The binder covered a largely helical surface of the bacterial damage-inducible protein DinB, where a patch of aromatic and aliphatic side chains lies beside charged residues and neighbouring loops. All structures and effects on binding described here were inferred by computation, not observed.

Target sequence: MTLPDLLDAWRTNNAVNLRLLGLCPDVAFELKPGKGKTIRSNWVHIVGVRRSHLEESFRREAAAIPKLDWKMASREEIRSALEVSCELSCLLFEKLDAKPTRWTAAKFFGYSVAHEAHHRSQIKVALRLGGAELSDEEMFSLWNWPKL

Starting binder, an 89-residue minibinder: GPKAFFEKKGKKVVQRAKDFIGDLDVEDIAEVFAVNYARQLAEDSPDYNEDARLQAPADEEEFQKYYAEFLPILQEAEKSGELEKLLNQ

The two are predicted to dock like this:
């Protein structure tokens, strides 16, 4: 897998985040998948994990990713942070590709996508339990990666 | 404190940093310790929240405070050979 193909897939993963965020009505941000995080807090967590990994090698660049308020972050704050953190994470994939550690670029990519898919699933469950379940069409749109 | 954190958590902190970042100089390691120490303090707080931990240190002032405490500890560990042992574990 070439680095350009990896980065394309990473950006597609983020396009899934942005699409799902747009499908979460503002009133749903407080919904939970049972006893877990609210939808808002799941989004804040995704951004926070991206920043925390980036900070270890790119502390100055990571400072451009806002520290979102897990109780009050707005849709626009989350959307903007997802875009900025997605692009800044490319620095880390490039570094791991050029000089692999025990974390190869491919392994870190797989780890990061799996982690974010987990939190997207929590968000989808919270929507369903809160009466805002995605339609079949909306659900399938998250999986049509060649079109994202 | 910082010295106790270095003694108790130093092997784990250094190993995780090597596994992900790779080659580290003394200043890089001091930065890693400052961040991890701030995260540990947030985790130990009565008001613990996982996202607050991920956002520690809270600001540049907190980071620079802990960095200044860890740098001389790591410089001494470098001189004594203790740091090399941690990096090679």
């Amino acid at each position: 897998m070439t680095l350009p193909d990896l980065l394309d897939a990473w950006r597609t993963n983020n396009a899934v985040n942005l699409r799902l965020l747009g499908l979460c009505p503002d009133v749903a941000f407080e919904l939970k998948p049972g006893k877990g995080k609210t939808i808002r807090s799941n989004w804040v967590h995704i951004v926070g994990v991206r920043r925390s990994h980036l900070e270890e090698s790119f502390r100055r660049e990571a400072a451009a990713i806002p520290k979102l308020d897990w109780k009050m972050a707005s849709r626009e704050e989350i959307r903007s942070a997802l875009e900025v953190s997605c692009e800044l994470s490319c620095l880390l994939f490039e570094k791991l590709d050029a000089k692999p550690t025990r974390w190869t670029a491919a392994k870190f990519f797989g780890y990061s996508v799996a982690h974010e898919a987990h939190h997207r699933s929590q968000i989808k469950v919270a929507l369903r339990l809160g009466g805002a379940e995605l339609s079949d069409e909306e659900m399938f749109s998250l999986w049509n990666w060649p079109k994202l | 404190g910082p010295k106790a954190f270095f003694e108790k958590k130093g092997k784990k902190v250094v190993q995780r940093a090597k596994d992900f970042i790779g080659d580290l100089d003394v200043e890089d390691i001091a930065e890693v310790f400052a961040v991890n120490y701030a995260r540990q303090l947030a985790e130990d707080s009565p008001d613990y929240n996982e996202d607050a931990r991920l956002q520690a240190p809270a600001d540049e002032e907190e980071f620079q405070k802990y960095y200044a405490e860890f740098l001389p500890i790591l410089q001494e560990a470098e001189k004594s050979g203790e740091l090399e042992k941690l990096l090679n574990q």

Each design was built from, and compared with, the best one so far, called the parent. All changes were made in the binder.

L54M, in the long loop after the binder's second helix, was predicted to destabilize the complex and was dropped. Leucine had rested against target G48. Methionine also reached target V49, but binder D51 lost its hold on target H45, suggesting that the longer side chain disturbed the loop.

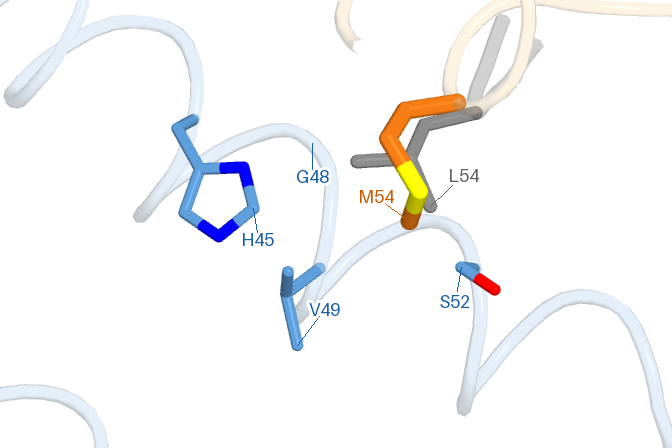
L54M near target H45, G48, V49 and S52, with the old side chain gray, the new one orange and target residues blue. Throughout, dashed lines are the polar contacts of just the one model drawn; only those that persist from model to model count as bonds in the text.

I21G, just past the first helix, was predicted to stabilize the complex and became the parent. Glycine gave up isoleucine's contact with target E56 but kept the backbone hydrogen bond to target K95. Binder A52 met target W70, while binder D23 lost its salt bridge to target K99. Removing a hydrophobic group beside a carboxylate may have helped, as may glycine's backbone freedom.

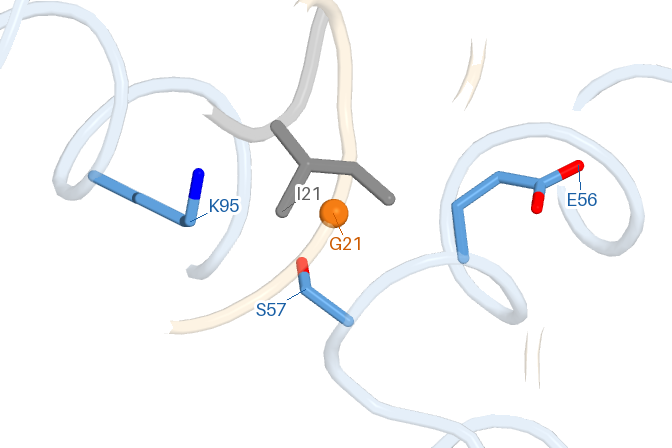
I21G with target E56, S57 and K95.

Together, A17M, V32N and N36H gave a predicted gain in stability, and all were carried forward. On the second helix, V32 had only grazed target E56, whereas asparagine hydrogen-bonded to both its side chain and its backbone. H36 preserved the old hydrogen bond to that glutamate, and M17, on the first helix, brushed it. Better polar pairing is a plausible cause, though no change was tested alone.

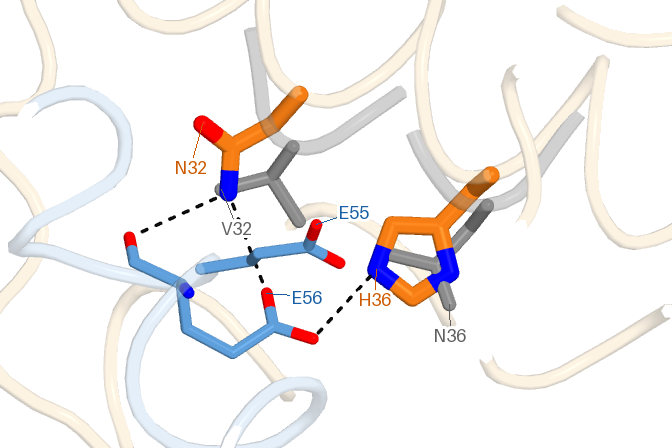
V32N and N36H beside target E55 and E56.

With G10K, in the first helix, predicted stability fell sharply, and the parent stood. Neither residue made steady contact with the target, so local contacts do not explain this. Binder R39, D51 and Q55 each lost an interaction, perhaps because lysine shifted the fold.

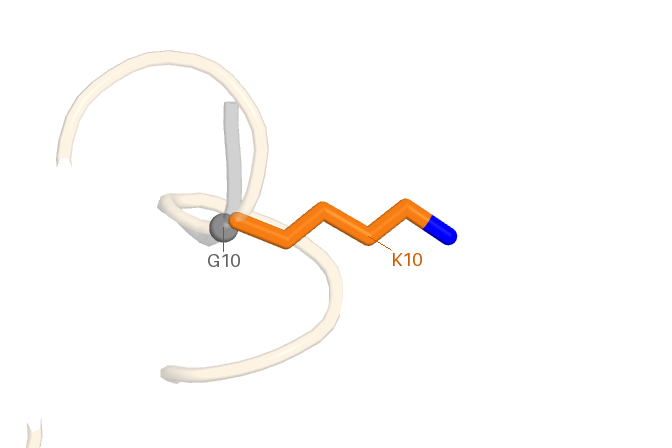
G10K, with no target residue close enough to show.

A58Q left predicted stability essentially unchanged and was not kept. At this loop position, alanine and glutamine both merely skimmed target K67.

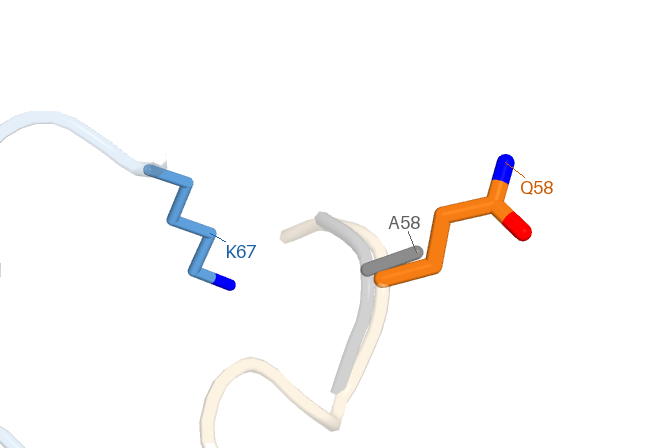
A58Q next to target K67.

The combination F20W, R39P and Q55V was predicted to destabilize the complex severely and was discarded. In the parent, F20 nestled among target H53, E56, L92, W103 and F108, R39 formed salt bridges with target E55 and E56, and Q55 held target K67 and L68. The variant could not be placed reliably, so its contacts are unknown. Proline removes the charge and may also have broken the second helix.

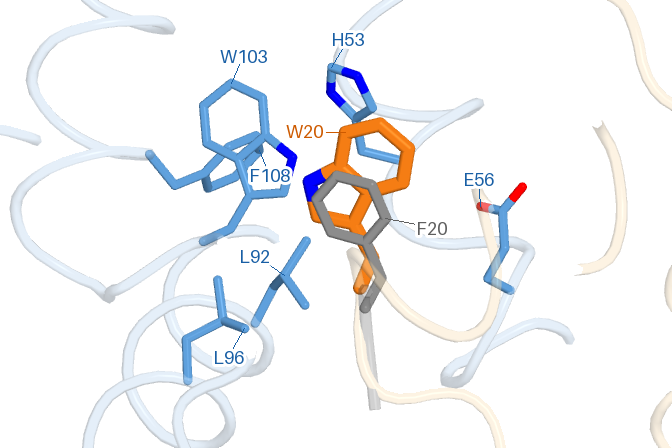
F20W with target H53, E56, L92, L96, W103 and F108.

A less stable complex was predicted for D19N, in the first helix, and it was set aside. Asparagine retained the backbone hydrogen bond to target T101 and the contact with target W103, but lost the salt bridge to target R102. Since the two side chains are similar in size, charge was probably what mattered.

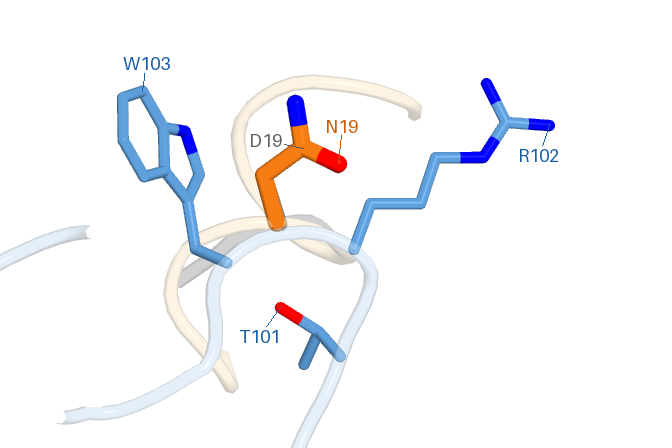
D19N with target T101, R102 and W103.

F20L with D51L brought a large predicted destabilization and was rejected. The binder adopted a different pose: L20 moved to target H45, G48 and V49, while L51 left D51's polar partners, target K37 and S41, for target L96, W103 and F108. A new hydrophobic residue on the loop may have competed for the patch that F20 had filled.

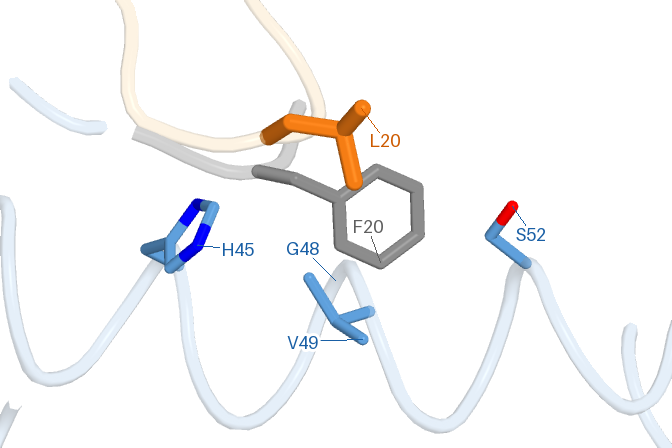
F20L near target H45, G48, V49 and S52, with the old binder laid onto the new pose.

D51S and P57W, both in the long loop, were predicted to destabilize the complex and were not retained. Serine still contacted target S41 and W70 but lost the salt bridge to target K37 and the contacts with target V44 and H45. Tryptophan lay against target R51 and K67, while binder Q55 let go of K67. The added surface apparently did not cover these losses.

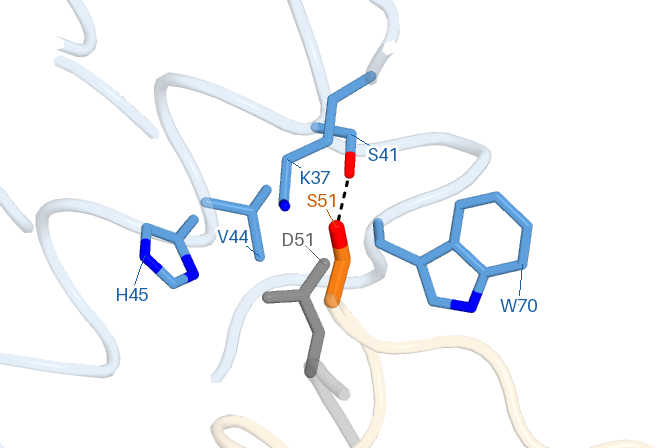
D51S with target K37, S41, V44, H45 and W70.

For G21V, the prediction was a far less stable complex, so glycine stayed. Valine kept the backbone bond to target K95 and pressed against target E56 and S57, while binder F20 lost touch with target H53. As with the original isoleucine, a branched side chain here seemed to crowd the site.

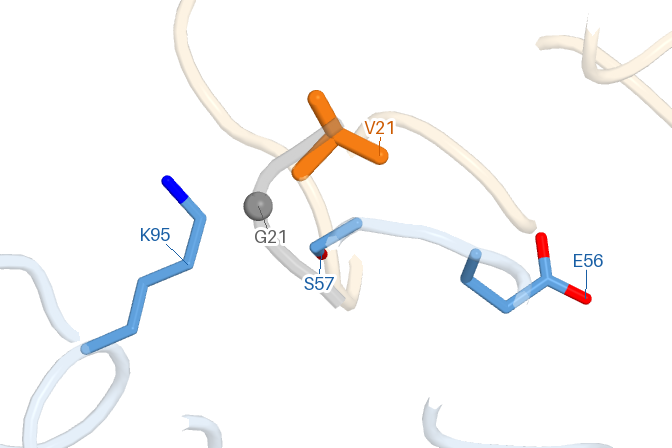
G21V with target E56, S57 and K95.

N32Y, H36R and R39K, all on the second helix, were predicted to destabilize the complex greatly and went no further. Y32 bonded to target E56 but no longer to its backbone, and R36 formed a salt bridge with it. K39 kept the bridge to target E55 while losing target S52 and E56. Lysine cannot spread hydrogen bonds as widely as arginine, which may account for part of the loss.

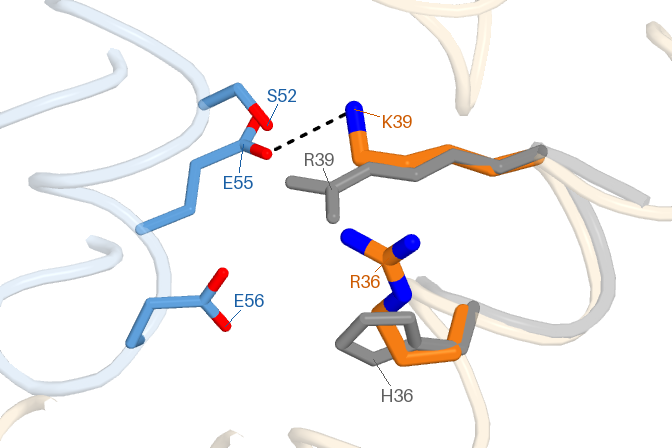
R39K and H36R with target S52, E55 and E56.

Predicted stability dropped with F20L, E50P and E62L, leaving the parent in place. This time L20 stayed in the pocket but fell short of target L92 and W103. P50 lost glutamate's salt bridge to target K37 and its contact with target H45. Position 62, on the third helix, had no steady partner either way. The underfilled pocket and the missing charge could each have contributed.

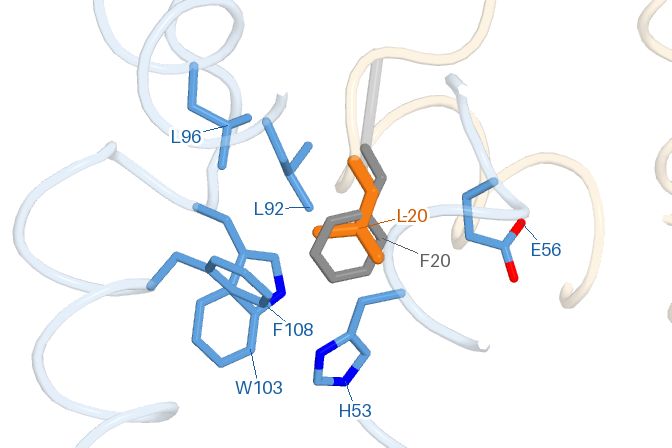
F20L with target H53, E56, L92, L96, W103 and F108.

L54Q was predicted to destabilize the complex and was passed over. Glutamine traded leucine's contact with target G48 for a hydrogen bond to target H45. The flat surface over a helical glycine may suit a compact nonpolar side chain better than a flexible or polar one.

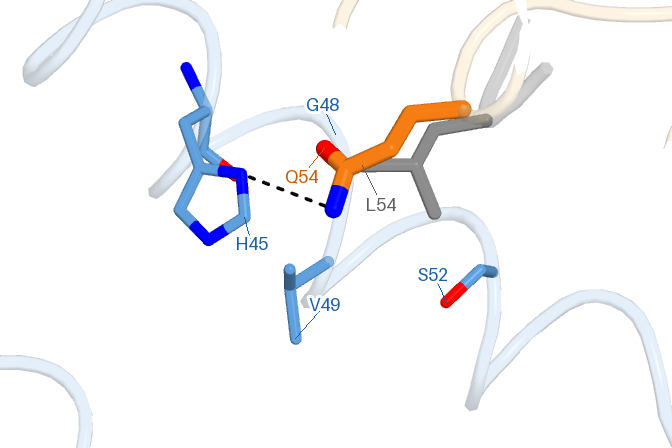
L54Q with target H45, G48, V49 and S52.

N49F and A58Q together were predicted to stabilize the complex, giving a new parent. In the long loop, phenylalanine replaced asparagine against target W70, and Q58 made a backbone hydrogen bond to target K67. Binder V35 gained contact with target E55, although binder E50 lost target H45 and binder D51 lost target S41 and V44. Because A58Q alone had been neutral, aromatic packing by F49 is the likelier cause, though the pair may have cooperated.

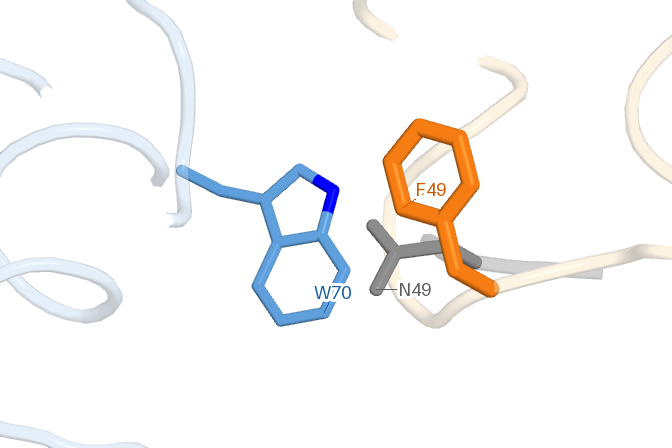
N49F against target W70.

A steep loss of predicted stability followed M17A, G21L and F49N, and none was kept. A17 no longer reached target E56, and N49 offered target W70 a smaller, polar partner. L21 pushed against target E56 and S57 and lost the bond to target K95, while binder F20 and N32 each lost hydrogen bonding. This fit the earlier crowding at position 21, but the reversions may have shared the cost.

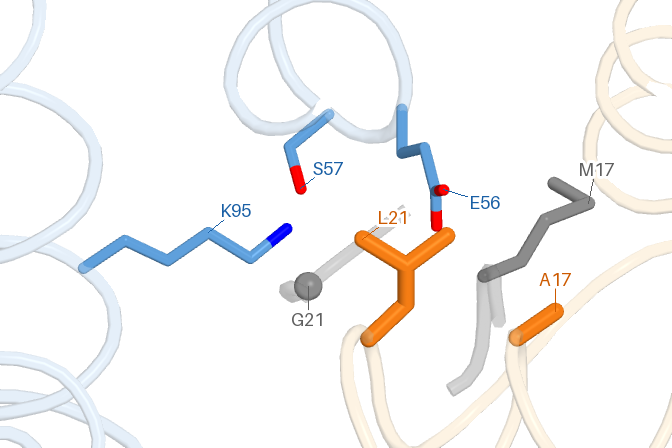
G21L and M17A with target E56, S57 and K95.

F20W with Q55E was predicted to be strongly destabilizing and was abandoned. Tryptophan occupied the pocket, touching target L96 instead of L92. The new glutamate kept the backbone bond to target K67 but lost the bond to target L68, as expected if glutamine's amide had been donating to a backbone carbonyl. Binder N32 also lost its bond to the side chain of target E56.

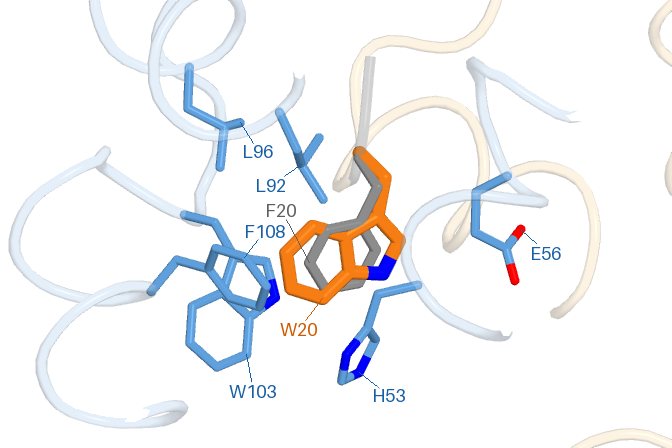
F20W with target H53, E56, L92, L96, W103 and F108.

The complex was predicted to be less stable with E50D, L54D and Q58Y, so the parent remained. The shorter D50 no longer reached target K37. D54 left target G48 and V49 for target V44, H45 and R51, and binder D51 lost H45, hinting that the aspartates competed. Y58 exchanged the backbone bond to target K67 for a hydrogen bond to target E55.

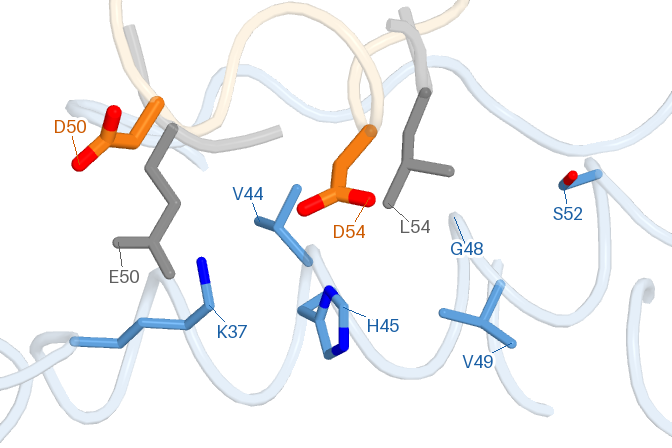
L54D and E50D with target K37, V44, H45, G48, V49 and S52.

R16Y, in the first helix, was predicted to destabilize the complex and was not adopted. Arginine had formed a salt bridge with target E56, which tyrosine scarcely reached, and binder Q58 lost its bond to target K67. A neutral ring probably could not replace the positive charge.

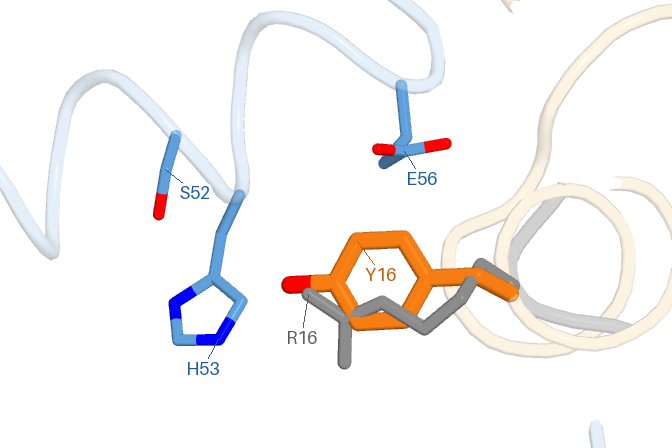
R16Y with target S52, H53 and E56.

The best design carried A17M, I21G, V32N, N36H, N49F and A58Q. Its interface was modelled with confidence, and its complex was predicted to be far more stable than the starting one.

Final binder: GPKAFFEKKGKKVVQRMKDFGGDLDVEDIAENFAVHYARQLAEDSPDYFEDARLQAPQDEEEFQKYYAEFLPILQEAEKSGELEKLLNQ

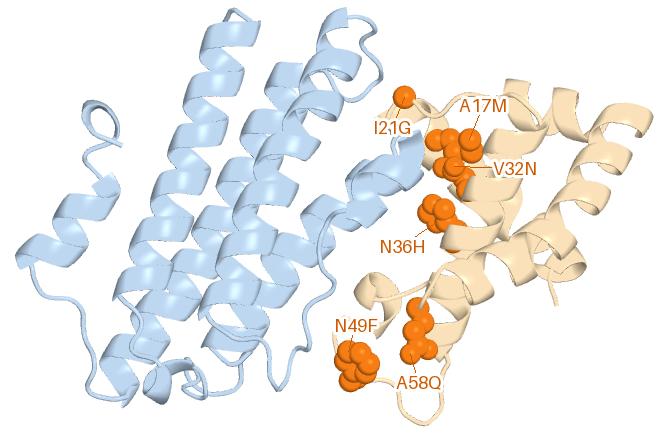
The final complex, with the target pale blue, the binder pale orange and side chains that differ from the start as orange spheres.

On this target, the predictions favor phenylalanine at binder position 20, filling the pocket around target H53, L92, W103 and F108, with glycine beside it at 21. Target E55 and E56 are best met by cations and hydrogen-bond donors, here binder R16, N32, H36 and R39. Basic target residues suit acidic partners: binder D19 for R102, E50 and D51 for K37, and the untested E31 and E60 for R59. Along the long loop, the favored arrangement is an aromatic ring at 49 against target W70, leucine at 54 over target G48 and V49, and glutamine at 55 bonded to the target backbone at K67 and L68.

The predictions argue against bulky hydrophobic residues at 21, lysine at 10, methionine or polar residues at 54, and removing the charge at 16 or 19. Resizing F20 or replacing R39, E50, D51 or Q55 also fared poorly, although these were only tried alongside other changes.